Minibinder variants against a bacterial cupin

The target was a bacterial Cupin 2 conserved barrel domain protein, and the sequence used may represent one domain of it.

Target sequence: MHAVQSADIKSFAIGLMNLRPFAGQQLMAVRVDAPKGATAPAHSHPHEQMTLVISGRLRFRVGDEWRELGPLEIVHIPGGVEHEAIMEEDSVFFDLFHPIRADFLQRQAEAGS

The site spanned strands, loops and a helix of the target. Ile14, Leu16 and Pro41 offered nonpolar surface, the stretch from Gly37 to Ser44 offered backbone groups for hydrogen bonding, and Glu82 and Glu84 formed an acidic patch. The helical part ran from Ala102 to Glu110 and included Asp103, Phe104, Gln106 and Arg107.

Starting binder sequence: SMTREDYLEEYYDAFSDYVNAFQANVDALKAGEITEAEFEATKAALKAGMDQTVADLLRRYLNS

Predicted starting complex, target first:
């Protein structure tokens, strides 16, 4: 069994966001801690994603649709679909991916000792 | 030639720069330093630049 407290996962930064990847064989969970005003600007990737909010509030876009997401709300992002987010409050959320984001694992390995 | 590790590192650096520049654009709008039109123009330019960077990077990786 491989179990961790997510706050203890090694992190790296993208902009104001701190990312903590935890990967299995096919699935990845990434804890993200970000302050109010942090942004994830418009981007896409082939990976299918779900974003689960733990605390705070996100203004989130998938394709042409905007929605506010609060605690315990989930959004689905099909692979290849453009998305963006703005943190309206200090927030903690998980991005879930299939397949694994190899770029995040490489960066995590390089950032941590 | 470009290794997979080099590709991933260059991608991370480019995306990190894009996120930082976008954040600065948001902050400038909120501070009243730029108009909404200027914000939208910069947002579009940053997105186009990042898309170009990713396309060029992928081409270099696949051709190496």
């Amino acid at each position: 069994m491989h179990a961790v407290q997510s706050a203890d996962i090694k992190s790296f930064a993208i902009g104001l966001m701190n990312l903590r990847p935890f990967a299995g064989q096919q699935l990845m969970a990434v804890r993200v801690d970000a302050p109010k005003g942090a942004t994830a600007p418009a981007h896409s990737h082939p990976h299918e994603q779900m974003t689960l909010v733990i605390s705070g509030r996100l203004r989130f876009r998938v394709g042409d649709e905007w929605r506010e997401l609060g605690p315990l709300e989930i959004v689905h992002i099909p692979g290849g679909v453009e998305h963006e987010a703005i943190m309206e409050e200090d927030s903690v959320f998980f991005d879930l991916f299939h397949p694994i984001r190899a770029d995040f694992l490489q960066r995590q390995a390089e950032a941590g000792s | 030639s470009m290794t997979r590790e080099d590709y991933l590192e260059e991608y991370y650096d480019a995306f990190s720069d894009y996120v930082n520049a976008f954040q600065a654009n948001v902050d400038a709008l909120k501070a009243g330093e730029i108009t909404e039109a200027e914000f939208e123009a910069t947002k579009a330019a940053l997105k186009a630049g990042m898309d170009q960077t990713v396309a060029d990077l992928l081409r270099r990786y696949l051709n190496s």

This 64-residue minibinder lay with its first helix across the site and its second beside the acidic patch. All structures and binding outcomes here were computed, with no affinity measurements behind them. At each step a script made one or two substitutions in the working design, the best variant so far, and the result was compared with that design.

Step 1, Val19→Leu, gave a predicted loss. In the binder's first helix, Val19 had rested against target Ile14 and Pro41, whereas the leucine variant could not be placed on the target with confidence. Leucine is just as nonpolar but reaches farther, so it may have been too long for this space. The starting sequence remained the working design.

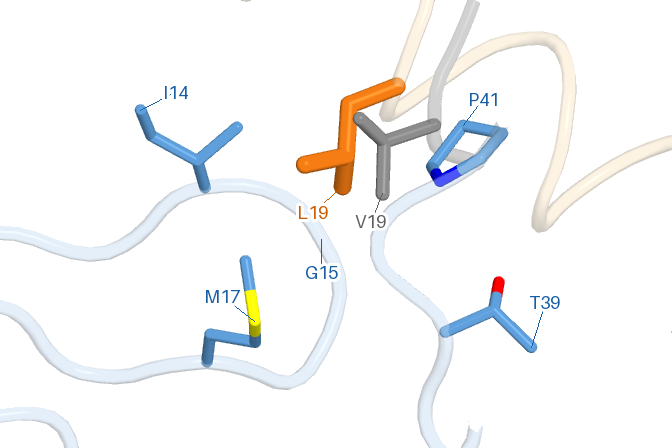
Val19→Leu, with the old side chain in gray, the new one in orange, and target Ile14, Gly15, Met17, Thr39 and Pro41 in blue. The close-ups each come from a single predicted structure, whose polar contacts are dashed; only those that persist from model to model count as bonds in the text.

Step 2 combined Arg4→Thr with Tyr18→Ile and came out far behind in the prediction. Both lay in the first helix, where Arg4 had only grazed target Ala102, while Tyr18 had covered target Pro41 and hydrogen-bonded to the backbone of Ala42. No reliable complex emerged. Isoleucine cannot make that hydrogen bond, a plausible cost, although this step did not separate the two substitutions.

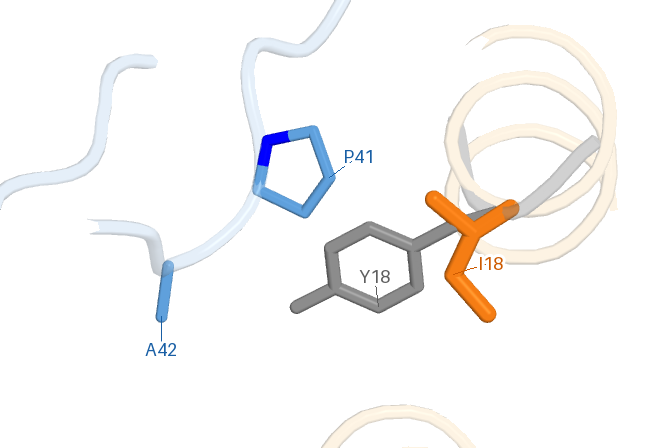
Tyr18→Ile beside target Pro41 and Ala42, with the variant laid onto the earlier design's pose.

In step 3, Phe22→Leu sharply decreased predicted affinity. The phenylalanine ring, farther along the first helix, had lain against target Thr39 and Pro41, and with leucine the binder's placement became uncertain. Flat rings often stack well on proline, which suggests that shape mattered here more than hydrophobicity alone.

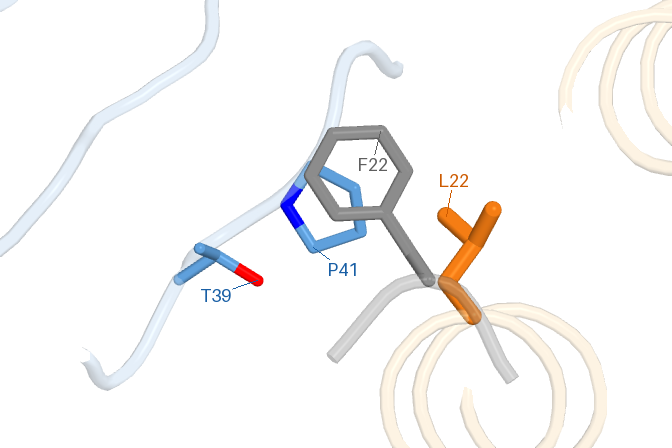
Phe22→Leu with target Thr39 and Pro41.

Step 4 paired Phe15→Ser with Lys47→Tyr, for a large predicted loss. Binder Phe15 had contacted target Ile14 and His43, and Lys47, in the second helix, had touched target Ala42 and formed a salt bridge with Glu82. The variant had no dependable binding mode. It gave up both nonpolar surface and a complementary charge, and either could have been responsible.

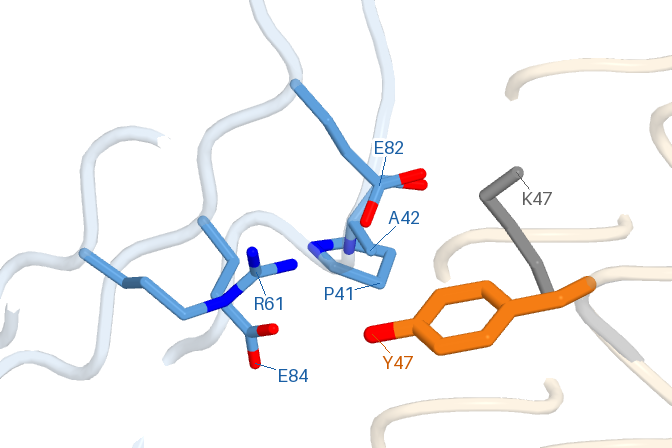
Lys47→Tyr near target Ala42, Glu82 and Glu84, superimposed on the earlier design's pose.

With Tyr18→Leu and Gln23→Met in step 5, the binder was predicted to bind much more weakly. Its Gln23 had touched target Leu16 and Ala38 and hydrogen-bonded to the Gly37 and Thr39 backbone and the Thr39 side chain. Methionine could not reproduce that network, nor leucine the bond from Tyr18 to target Ala42. Losing these directional contacts may explain why no clear complex was obtained, though the share of each was unknown.

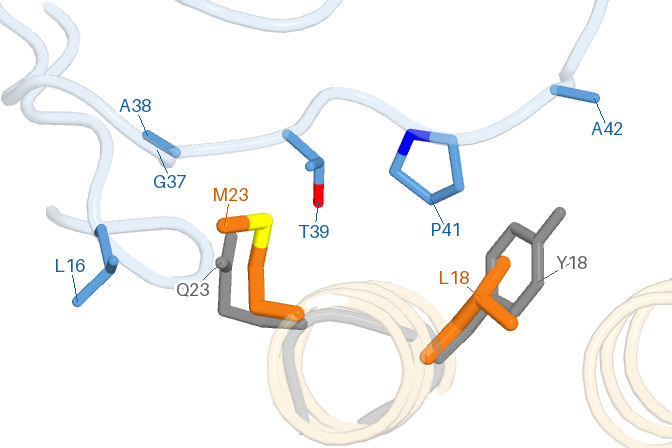
Gln23→Met and Tyr18→Leu on the earlier design's pose, with target Leu16, Gly37, Thr39, Pro41 and Ala42.

Step 6, Tyr18→Trp, produced a large predicted loss. Tryptophan kept an aromatic surface that might have covered target Pro41, yet the binder's position was left unresolved. A ring alone was apparently insufficient, perhaps because the indole is bulkier and lacks the hydroxyl suited to the backbone of target Ala42.

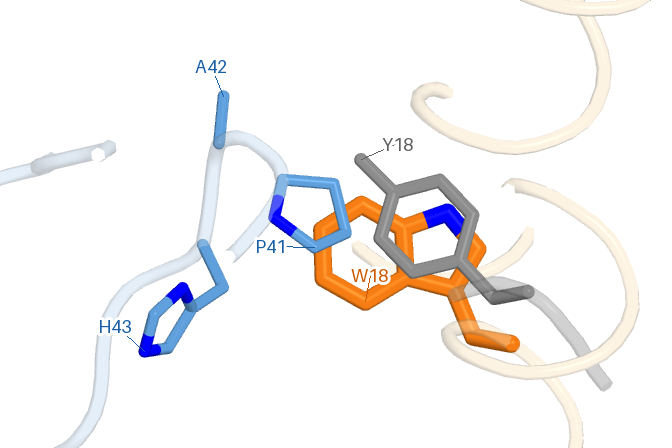
Tyr18→Trp next to target Pro41, Ala42 and His43.

Step 7, Glu9→Arg, produced a predicted gain. Glu9, early in the binder's first helix, had held a negative charge close to target Glu110, and arginine formed a salt bridge with that same residue. Turning a repulsion into an attraction was the likely reason. Arg9 was carried forward in the new working design.

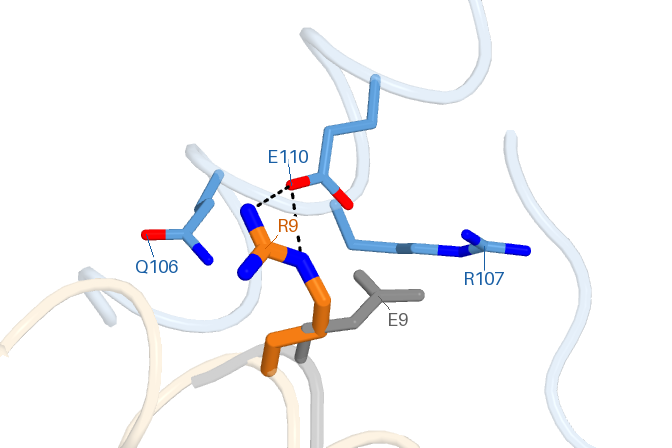
Glu9→Arg with target Gln106, Arg107 and Glu110.

Arg4→Leu, in step 8, came out behind in the prediction. The arginine had only brushed target Ala102, and leucine made no lasting contact with the target. The neighboring binder residue Glu5 also stopped packing against target Gln106. The start of the helix may have shifted, but the contacts at position 4 itself explained little.

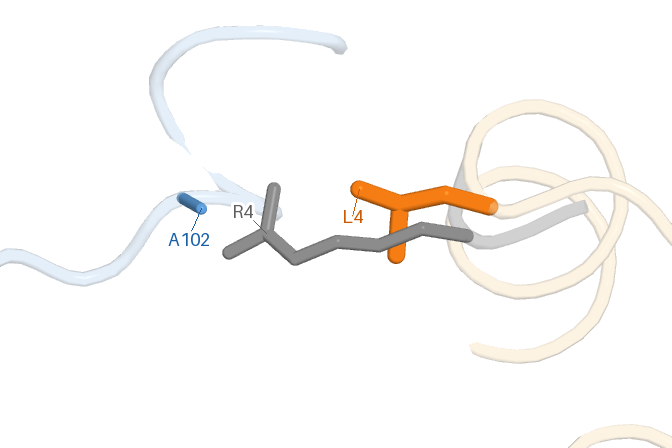
Arg4→Leu near target Ala102.

In step 9, Gln23→Arg greatly decreased predicted affinity. Arginine still touched target Leu16, but the hydrogen bonds to Gly37 and Thr39 disappeared, as did the salt bridge between binder Lys43 and target Glu84. The glutamine amide can both donate and accept hydrogen bonds, and it probably matched this piece of strand in a way that the longer, donor-only arginine could not.

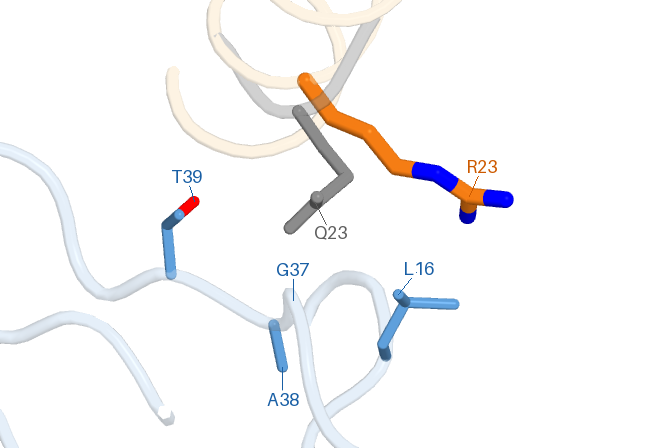
Gln23→Arg among target Leu16, Gly37, Ala38 and Thr39.

Step 10 made the substitution Phe15→Tyr, and the variant was predicted to bind far more weakly. Tyrosine met target Ile14 and His43 just as phenylalanine had, so the contacts did not account for the result. One possibility was that the rigid ring held the added hydroxyl where it lacked room or a partner.

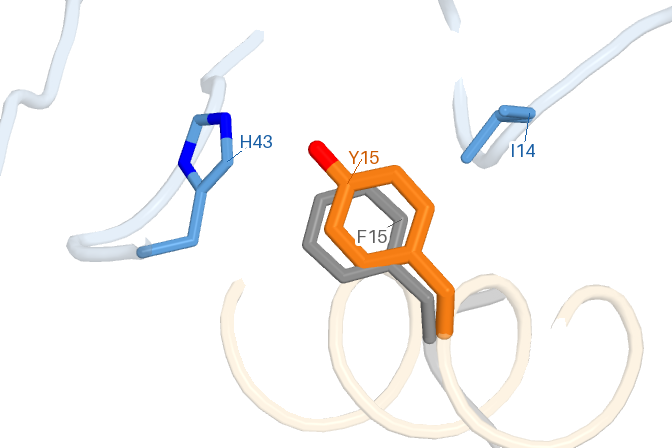
Phe15→Tyr beside target Ile14 and His43.

Step 11, Phe15→Gln, left predicted affinity about unchanged. Glutamine kept the contact with target Ile14 and lost the one with His43. An aromatic ring was therefore not essential here, and a flexible side chain may have been able to cover Ile14 while finding room for its polar tip. The working design kept Phe15.

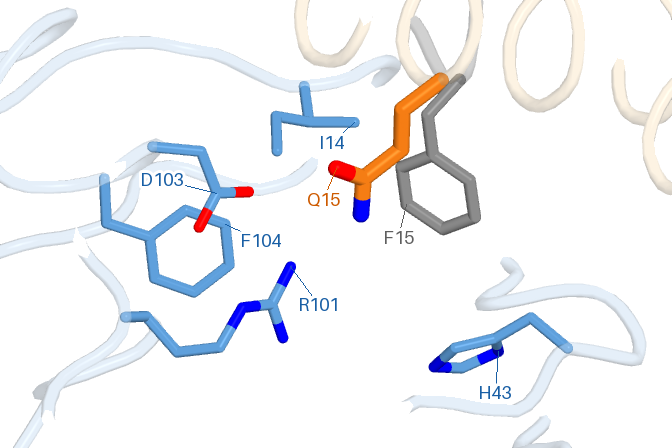
Phe15→Gln with target Ile14, His43, Arg101, Asp103 and Phe104.

Leu8→Phe and Tyr12→Arg together brought a large predicted loss in step 12. Binder Leu8 had sat against Ala102, Asp103 and Gln106 of the target helix. Binder Tyr12 had contacted the target's Phe12, Ile14 and Arg107, with hydrogen bonds to Arg107 and the Ala13 backbone. The variant could not be positioned reliably. A positive charge beside target Arg107 may have been unfavorable, but its effect could not be separated from that of the new ring.

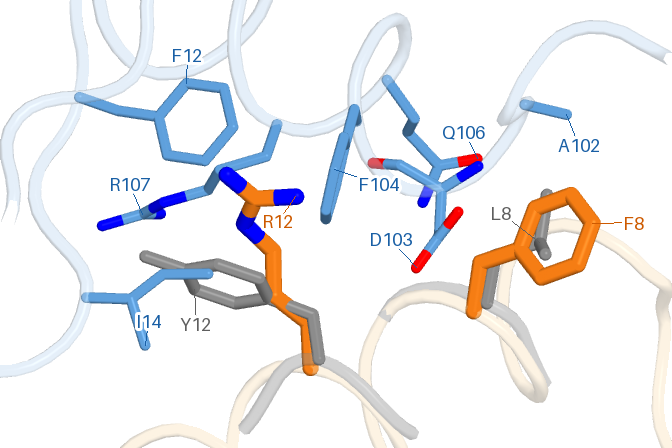
Tyr12→Arg and Leu8→Phe laid onto the earlier design's pose, near target Phe12, Ile14, Asp103, Gln106 and Arg107.

Step 13, with Tyr11→Arg and Val19→Ala, fell behind in the prediction. Binder Tyr11 had made only glancing contact with target Ser44, Arg101 and Asp103. The variant bound in a different pose, with Arg11 against target Leu16 and Gly37 and hydrogen-bonded to Thr39 and the Gly37 backbone. Position 19 left target Ile14 and Pro41 for Arg59 and Trp66. These new contacts reflected a relocated binder, so they said little about either substitution in the original arrangement.

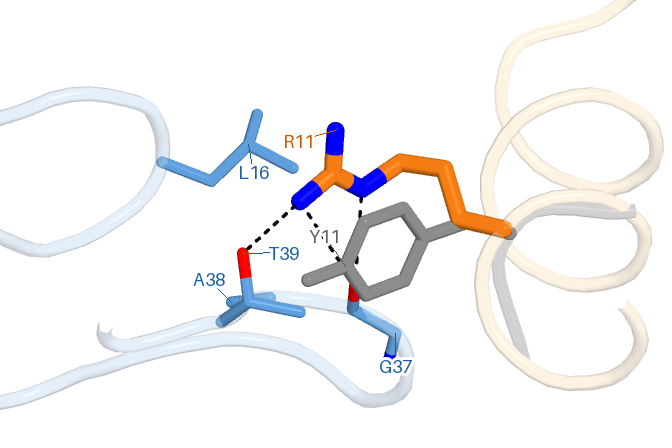
Tyr11→Arg with target Leu16, Gly37, Ala38 and Thr39, the old binder laid onto the new pose.

Predicted affinity decreased steeply with Tyr18→Leu and Val19→Leu in step 14. Both original residues had touched target Pro41, with the tyrosine also bonding to Ala42 and the valine reaching Ile14. No trustworthy pose was found. This agreed with the earlier single substitutions at both positions, without showing how much each contributed.

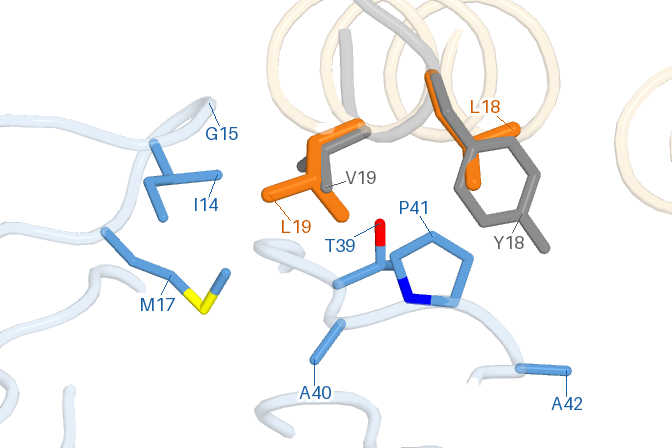
Val19→Leu and Tyr18→Leu superimposed on the earlier design's pose, beside target Ile14, Pro41 and Ala42.

In step 15, Tyr12→Leu was predicted to make the binder bind much more tightly. Leucine gave up the tyrosine's hydrogen bonds and its contact with target Phe12, and settled against Asp103, Phe104 and Arg107 of the target helix. Next to it, binder Asp13 gained a salt bridge with Arg107. The smaller nonpolar side chain probably fitted this helix better and may have freed Arg107 to pair with the aspartate, outweighing the lost bonds. Leu12 joined Arg9 in the working design.

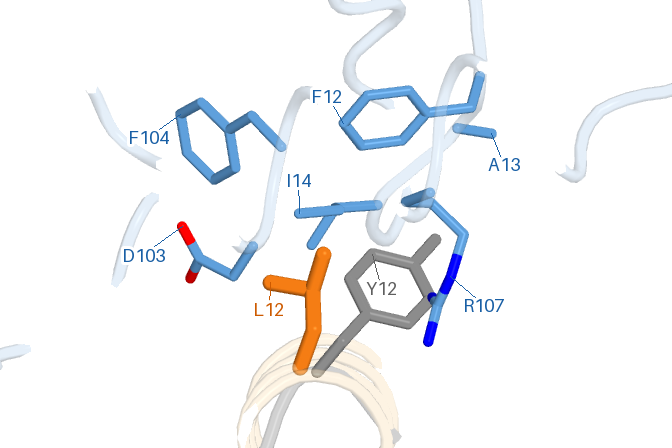
Tyr12→Leu among target Phe12, Ala13, Ile14, Asp103, Phe104 and Arg107.

Step 16 applied Tyr18→Ile alone and gave a predicted loss. Isoleucine kept neither the packing against target Pro41 nor the bond to Ala42, and found no stable partner. Elsewhere, binder Leu8 reached target Pro46, binder Tyr11 bonded to the backbone of target Ser44, and binder Phe15 met Pro41, while binder Glu5 lost its contacts with target Gln106 and its proximity to Glu110. These adjustments apparently did not make up for the tyrosine.

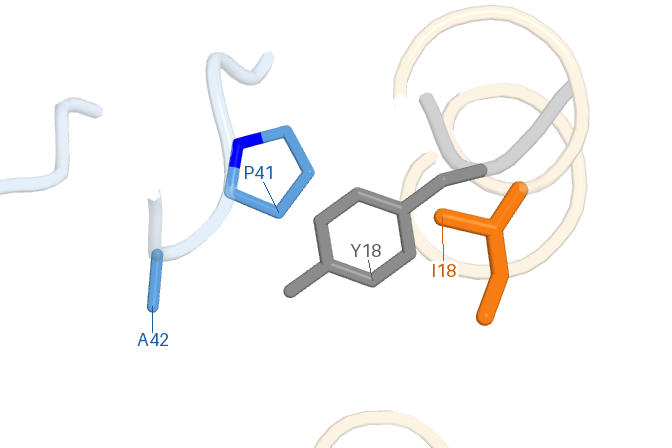
Tyr18→Ile with target Pro41 and Ala42.

Step 17 combined Leu12→Met with Phe15→Gly, and predicted affinity decreased. Methionine retained the leucine's partners and added target Phe12 and Ile14, and binder Tyr11 gained contact with target Asp103. Glycine, having no side chain, lost the packing against target Ile14 and His43. That gap and glycine's poor fit to helices were plausible causes, though the methionine was never tested alone.

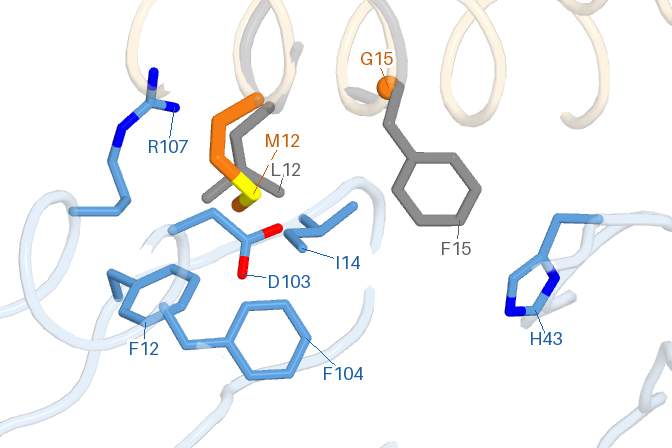
Leu12→Met and Phe15→Gly near target Phe12, Ile14, His43, Asp103, Phe104 and Arg107.

Phe22→His and Met50→Tyr, in step 18, came out ahead in the prediction. Histidine lay against target Thr39 and Pro41 as phenylalanine had, consistent with a preference for a flat ring there. In the second helix, Met50 had made no persistent target contact, and tyrosine just reached target His43. These small differences did not clearly explain the gain or assign it to either substitution. Both entered the working design.

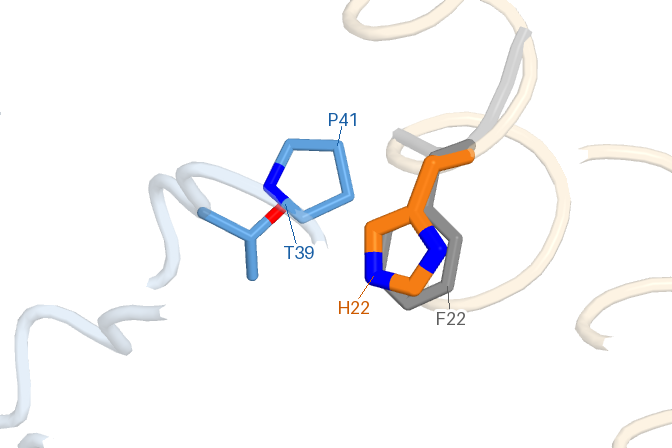
Phe22→His beside target Thr39 and Pro41.

Step 19 paired Leu8→Tyr with Asp13→Asn and came out roughly level in the prediction. Tyrosine occupied the same patch of target Ala102, Asp103 and Gln106, and asparagine replaced the salt bridge to target Arg107 with a hydrogen bond. Binder Glu5 also no longer sat near the like charge of target Glu110. The effects may have been small or may have cancelled, and neither substitution was kept.

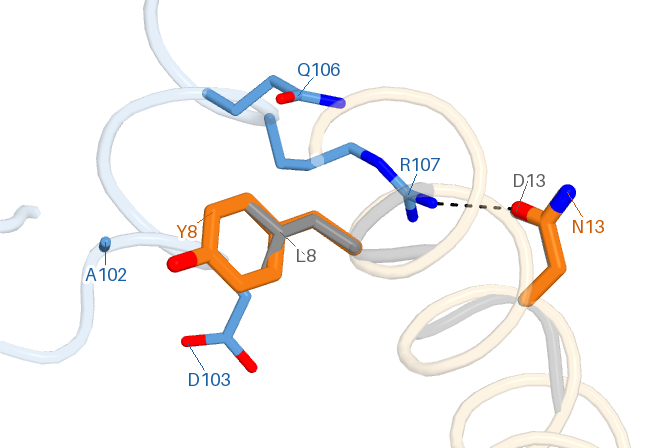
Leu8→Tyr and Asp13→Asn with target Ala102, Asp103, Gln106 and Arg107.

The best design overall was that of step 18, carrying Glu9→Arg, Tyr12→Leu, Phe22→His and Met50→Tyr. It was predicted to bind far more tightly than the starting sequence, and its interface was modelled with confidence.

Final binder sequence: SMTREDYLREYLDAFSDYVNAHQANVDALKAGEITEAEFEATKAALKAGYDQTVADLLRRYLNS

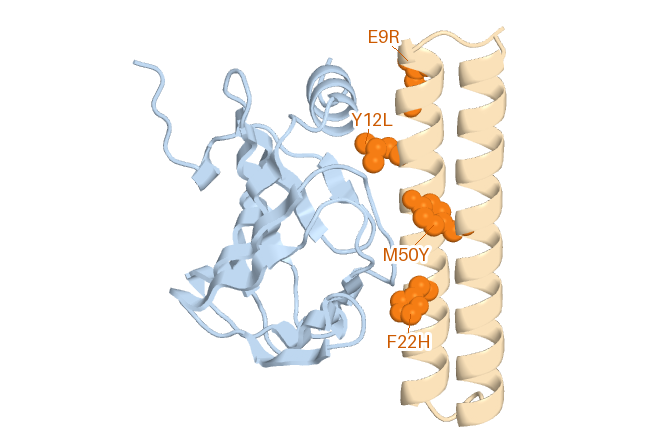
The whole final complex, with the target in pale blue, the binder in pale orange, and the side chains that differ from the start as orange spheres.

Against the target's helix, the predictions favored complementary charge and compact nonpolar packing. Binder Arg9 paired with target Glu110, and binder Leu12 fitted against target Ile14, Asp103, Phe104 and Arg107. Binder Leu8 and Asp13 supported this end, though tyrosine and asparagine were tolerated there as a pair. In the second helix, Lys43 and Lys47 paired with target Glu84 and Glu82, but neither was varied alone.

Around target Pro41, the predictions favored closely matched shapes and hydrogen bonds to the backbone. On the binder this meant tyrosine at 18, a compact valine at 19, a flat ring such as histidine or phenylalanine at 22, and glutamine at 23, while position 15 accepted phenylalanine or glutamine against target Ile14. They disfavored a negative charge at binder position 9, leucine at 4, 19 or 22, tyrosine at 12 or 15, and every tested variant that gave up the hydrogen bonds of Tyr18 or Gln23.